The binder, a nanobody, covers a patch of the lysozyme inhibitor LprI-like N-terminal domain-containing protein from Pseudomonadota. There, two helical stretches offer hydrophobic and polar side chains beside an acidic loop.

Target sequence: MWALNFNKMNIRFITLFAGVLLCVTANAQTQADLNDDACATYQAADKKLNAVYQQVLKQHQDDVNFTAKLRKAQRAWLAFRDTELEAIYPAANKQVEYGSVYSMCNCLEQTALINQRIEQLSGWLDAEEGDVCQGSR

Starting nanobody: EVKLVESGGGLVQPGGSLRLSCAASGFKFGTSRMGWYRQTPGKQRDLVADILLEVVINYGDSVKGRFTISRDNTKNTVYLQMNSLKPEDTAVYYCARRRPRGYGSYYYWGQGTQVTVSS

Backbone model:
Amino acid sequence: MWALNFNKMNIRFITLFAGVLLCVTANAQTQADLNDDACATYQAADKKLNAVYQQVLKQHQDDVNFTAKLRKAQRAWLAFRDTELEAIYPAANKQVEYGSVYSMCNCLEQTALINQRIEQLSGWLDAEEGDVCQGSR
Amino acid sequence: EVKLVESGGGLVQPGGSLRLSCAASGFKFGTSRMGWYRQTPGKQRDLVADILLEVVINYGDSVKGRFTISRDNTKNTVYLQMNSLKPEDTAVYYCARRRPRGYGSYYYWGQGTQVTVSS
């Protein structure tokens, strides 16, 4: 699970005007803030996945048979990701069934799957002699 | 032969800074996942930071915002800039090359360099 760093409530300032009480502002996170943070993390992870995927394609660009099969594998992985999330959150109306946390949870799940895929793809970037199961990697 | 040689460790006061370097040879450096790990006696090695393609960077929670990993592919060198050092950062720091392997990873380790944060 990607570790979102949820900040705890911070210290506030109390400022008094002449006879007027100024409120201490608190930096408490709302559910909307948590949703935005999780989905920004997902978007960043998606960009990183694409960068790694494109680097593998670039590094192997002269092997047309491999790059065609890798593109097919990546399309299949995207379909897997989508159907996996549908299995986790199968209700037709996500907001009714899962409430306001759905966006945060969905983005966290997508980030976790993306990080696993980056790990898999990195195997094509770091070749090692002597691995009898290496294949094209 | 894969070779990783750390340097830059030492004794530093709390709040101070150090920069670790790891010179690498024997493999294709530019597309390898490189990282820094640390270990205190009696504990497992913990991830401090790792870097892939200069864009996929991960930090351990306790060092985020204080430590920065970087790499120079022209010098086959990975760096760890450590700022705002605390006594709990005291450990042996290891440079590593990590490769995915089945259900886990295969690591190549350097010899380690001691970092001690003490008054």

Every structure and outcome here is computed by a predictive model, not measured in an experiment. Residues are numbered sequentially along each chain, without an antibody scheme. Each design is compared with the parent sequence, meaning the best so far.

## Design 1: L52Y

Leu52, in the binder's CDR2, rests against the target's Ser122. With tyrosine there, the design scores below the parent sequence. No reliable binding arrangement emerges, so crowding by the larger ring is only a guess.

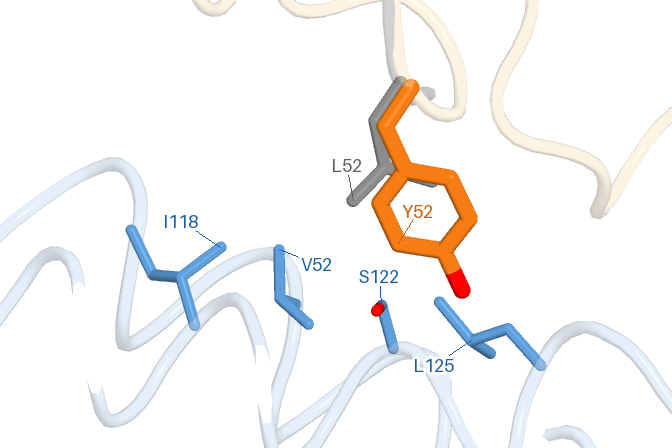
L52Y overlaid on the earlier pose, with the old side chain gray, the new one orange, and target Val52, Ile118, Ser122 and Leu125 blue. Each close-up shows one of several predicted models, with close polar atoms joined by dashes; some don't hold up in repeat predictions, and the text doesn't count them.

## Design 2: P100N

Pro100 in CDR3 lies against the target's Glu119. Asparagine is predicted to be advantageous and is carried forward. It only grazes target Glu119, Ser122 and Gly123, but binder Val56 now meets target Ile118, and binder Arg101 meets target Arg137 despite their like charges. Removing proline's backbone constraint may let the loop settle better.

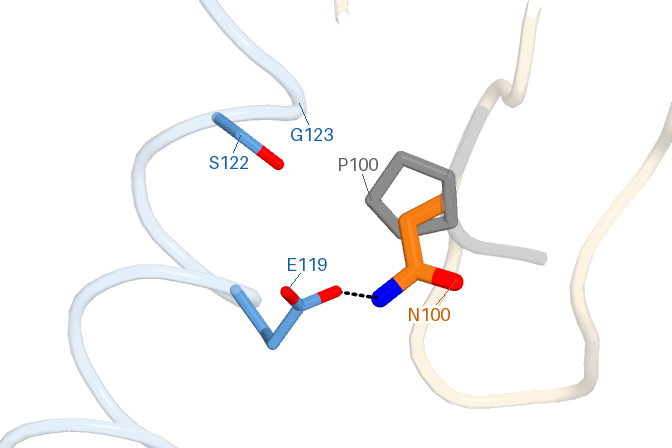
P100N beside target Glu119, Ser122 and Gly123.

## Design 3: T31H/R33G/Y103R

In CDR1, Thr31 touches target Leu125 and hydrogen-bonds to its backbone, while Arg33 forms a salt bridge with target Glu119. CDR3's Tyr103 brushes target Asp131 and Cys133. This design scores far below the parent sequence. Its placement is uncertain, and no single replacement can be blamed.

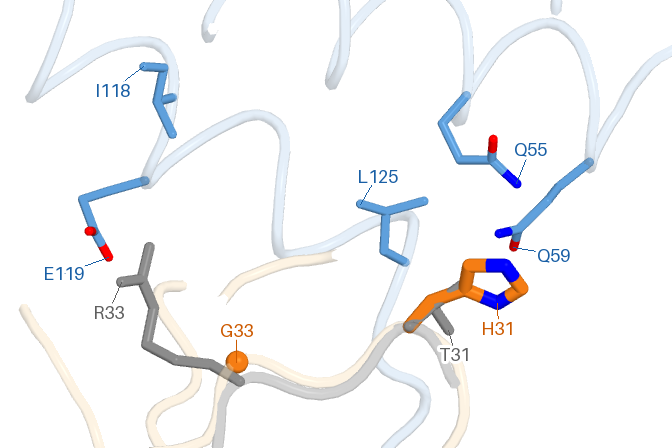
T31H and R33G with target Gln55, Glu119 and Leu125.

## Design 4: R97L

CDR3's Arg97 pairs with target Asp126 and Glu128 and hydrogen-bonds to the backbone of Ala127 between them. The modelled interaction gets weaker with leucine, which finds no lasting partner. Binder Asn100 gains backbone hydrogen bonds, but binder Arg99 and Arg101 lose their salt bridges to target Asp131. Arg97 probably helps position CDR3 on the acidic loop.

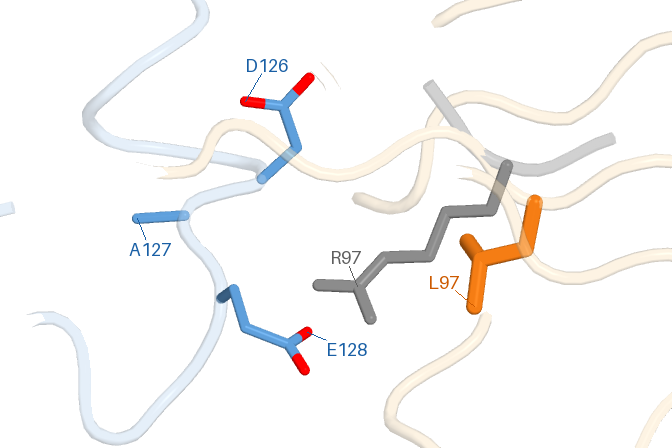
R97L near target Asp126, Ala127 and Glu128.

## Design 5: R99I

Arg99 in CDR3 lies across target Asp126 and Glu128, forming salt bridges with Glu128 and Asp131. The isoleucine design is expected to be a stronger binder and becomes the parent sequence. Ile99 keeps the packing without the charge pairs, while binder Leu52, Asn100 and Arg101 gain contacts with target Leu125, Glu119 and Gly123, respectively. Fit seems to matter more than charge here.

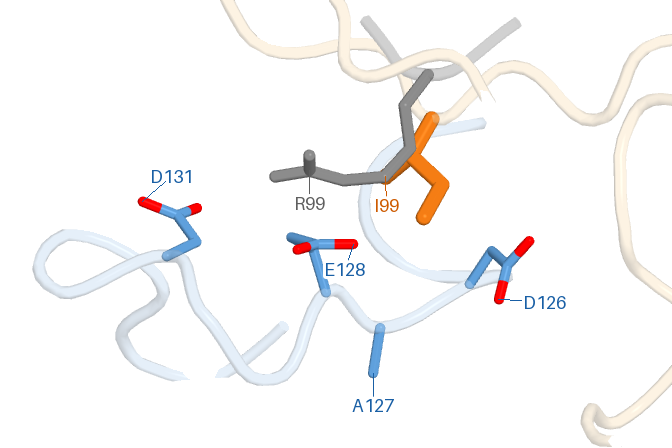
R99I against target Asp126, Glu128 and Asp131.

## Design 6: K28W/T31Y/Y106H

In CDR1, Lys28 skims target Gln59, and Thr31 contacts target Gln55 and the Leu125 backbone. CDR3's Tyr106 touches target Glu128 and hydrogen-bonds to Asp131. Together the replacements are predicted to be very damaging. Trp28 has no steady partner, Tyr31 packs without the backbone hydrogen bond, and His106 engages only Glu128. The lost polar contacts may contribute, though their effects cannot be separated.

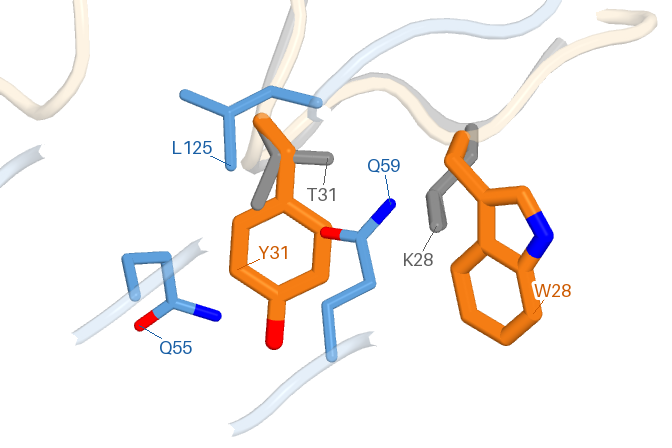
T31Y and K28W with target Gln55, Gln59 and Leu125.

## Design 7: Y103V

The binder's Tyr103 now hydrogen-bonds to target Asp131 and leans on Cys133. Valine scores below the parent sequence. It makes no lasting contact, probably for lack of reach, and binder Arg101 and Tyr106 lose interactions too.

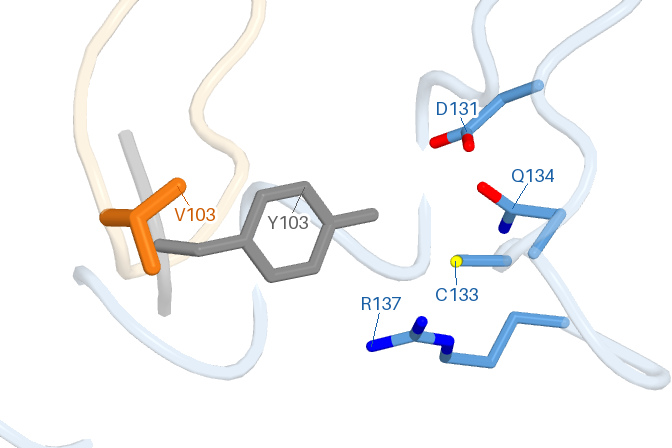
Y103V near target Asp131, Cys133 and Arg137.

## Design 8: T31R/S32G/N100P

Binder Thr31 and Asn100 hydrogen-bond to the target backbone at Leu125 and Glu119, respectively, and binder Ser32 bonds to target Asp126. The modelled interaction gets much weaker, with no dependable pose. Proline already fared worse than asparagine at position 100, but its share of this loss is unknown.

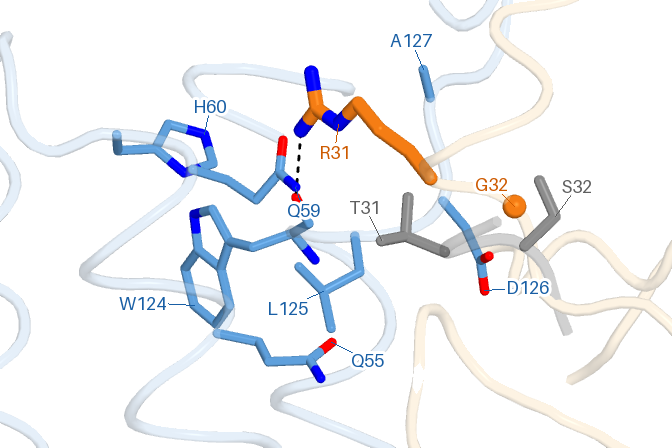
T31R and S32G with target Gln55, Leu125 and Asp126.

## Design 9: E54D

Glu54 in CDR2 has no persistent contact with the target. Aspartate is predicted to be tolerated, scoring about the same, and the parent sequence stays. The shorter acid also lacks a partner, which likely explains the indifference.

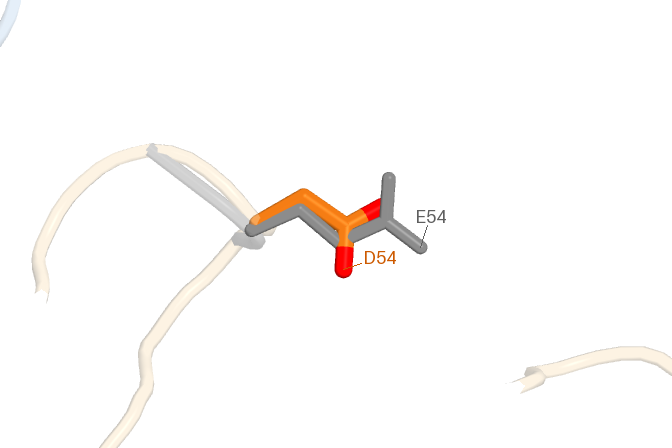
E54D, with no target residue close enough to draw.

## Design 10: L53W

CDR2's Leu53 nestles among target Val52, Gln55 and Leu125. The tryptophan design is expected to be a much weaker binder. It cannot be placed with confidence; plausibly this helical patch has room for leucine but not a double ring.

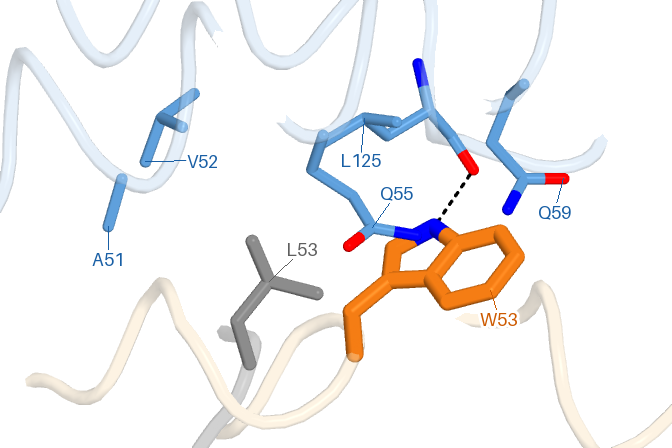
L53W among target Val52, Gln55 and Leu125.

## Design 11: S32T/R97K/Y108W

Binder Ser32 and Arg97 both engage target Asp126, Arg97 also holds the Ala127 backbone, and CDR3's Tyr108 hydrogen-bonds to target Glu128. The combination scores far below the parent sequence. Thr32 scarcely reaches Asp126, Lys97 pairs with Glu128 instead, and Trp108 packs without the hydrogen bond. These conservative-looking replacements together seem to disturb a network that depends on precise geometry.

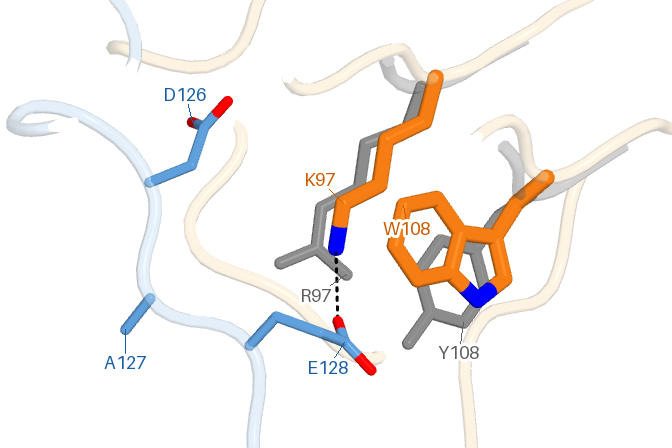
R97K and Y108W beside target Asp126, Ala127 and Glu128.

## Design 12: S32D/L53P/Y106R

Binder Ser32 bonds to target Asp126, Leu53 sits on the helical patch, and Tyr106 contacts target Glu128 and Asp131. Replacing all three is predicted to be severely damaging. No trustworthy complex results. Repulsion between aspartates and distortion of CDR2 by proline are both possible causes.

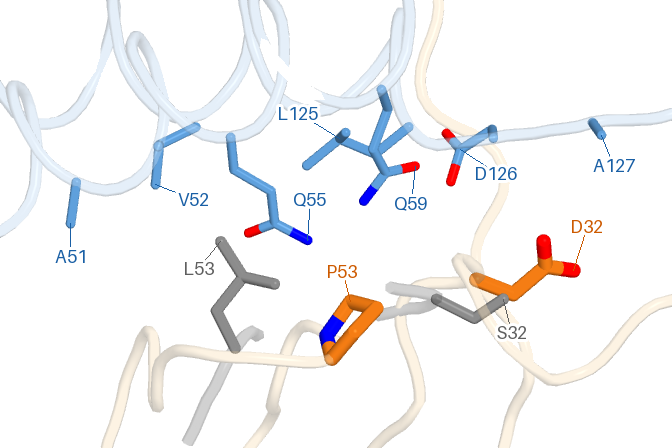
L53P and S32D with target Val52, Leu125 and Asp126.

## Design 13: K28Y/S32V/L52N

Binder Lys28 grazes target Gln59, Ser32 bonds to target Asp126, and Leu52 touches target Leu125. The modelled interaction gets far weaker, and the arrangement is unresolved. Valine lacks serine's hydroxyl and asparagine makes a hydrophobic position polar, but neither effect is isolated.

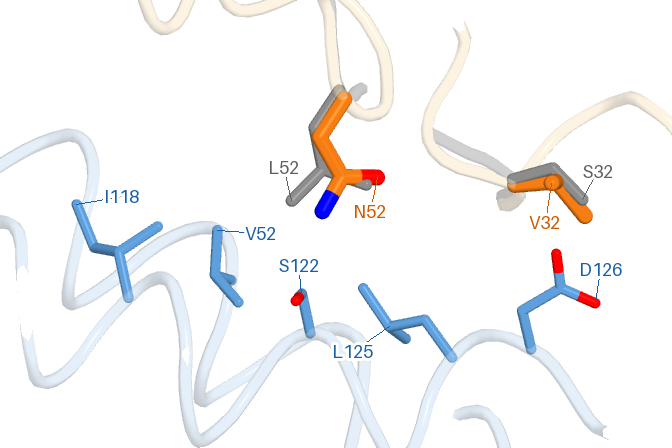
L52N and S32V overlaid on the earlier pose, near target Ser122, Leu125 and Asp126.

## Design 14: G30S/R33T/Y106I

CDR1's Gly30 has no steady partner, Arg33 pairs with target Glu119, and binder Tyr106 contacts target Glu128 and Asp131. This design scores above the parent sequence, so all three replacements are kept. Ser30 remains uninvolved, Thr33 brushes target Ser122, and Ile106 rests on Glu128. Binder Ile99 gains packing against target Ala127, while binder Tyr103 loses its hold on target Asp131 and Cys133. These contacts do not readily explain the gain, and no one replacement earns the credit.

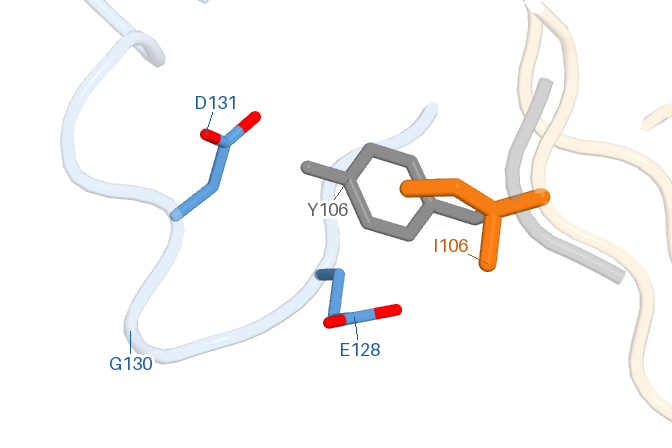
Y106I near target Glu128, Gly130 and Asp131.

## Design 15: I106E

The binder's Ile106 lies against target Glu128. Glutamate here is predicted to be damaging. It keeps the packing but puts two negative charges side by side, a likely penalty. Binder Tyr103 regains its contacts, while binder Arg101 loses those with target Gly123 and Arg137.

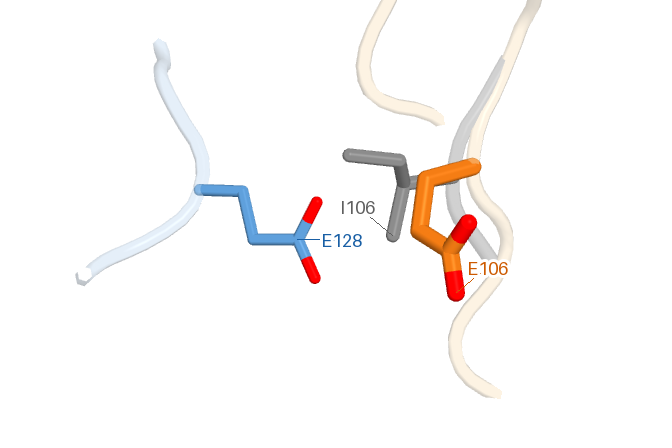
I106E beside target Glu128.

## Design 16: R101D

CDR3's Arg101 forms a salt bridge with target Asp131, hydrogen-bonds to the Gly123 backbone and lies against Arg137. With aspartate, the design is expected to be a weaker binder. Asp101 loses those interactions and sits near Asp131, probably turning attraction into repulsion.

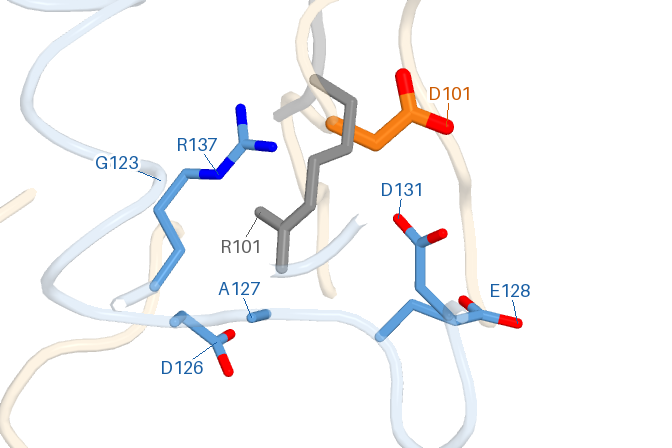
R101D with target Gly123, Asp131 and Arg137.

## The resulting nanobody

Design 14 is the best overall, carrying G30S/R33T/R99I/P100N/Y106I. It scores far above the starting nanobody, and its interface is predicted with moderate confidence.

Final sequence: EVKLVESGGGLVQPGGSLRLSCAASGFKFSTSTMGWYRQTPGKQRDLVADILLEVVINYGDSVKGRFTISRDNTKNTVYLQMNSLKPEDTAVYYCARRINRGYGSIYYWGQGTQVTVSS

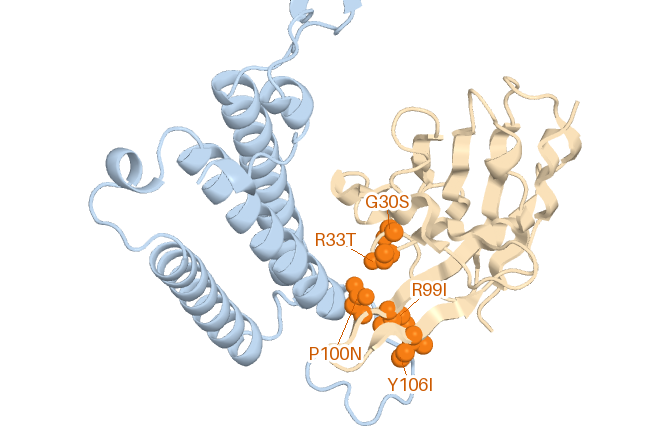
The final complex, with the target pale blue, the binder pale orange, and side chains that differ from the start as orange spheres.

Against the target's helices, the predictions favor medium-sized hydrophobic side chains, with binder Leu52 and Leu53 preferred over the aromatics tried. Binder Val56 adds packing on target Ile118, and Thr31 bonds to the target's Leu125 backbone.

Around the target's acids, they favor well-placed arginines: binder Arg97 for Asp126 and Arg101 for Asp131. Binder Arg98 pairs with target Glu119 and Tyr108 bonds to target Glu128, though neither is tested alone. Positive charge is not needed everywhere, since binder position 99 does better with isoleucine, and position 100 prefers small, polar asparagine to proline.

The predictions disfavor acids at binder positions 101 and 106, valine in place of Tyr103, and the tested combinations that replace Thr31 or Ser32.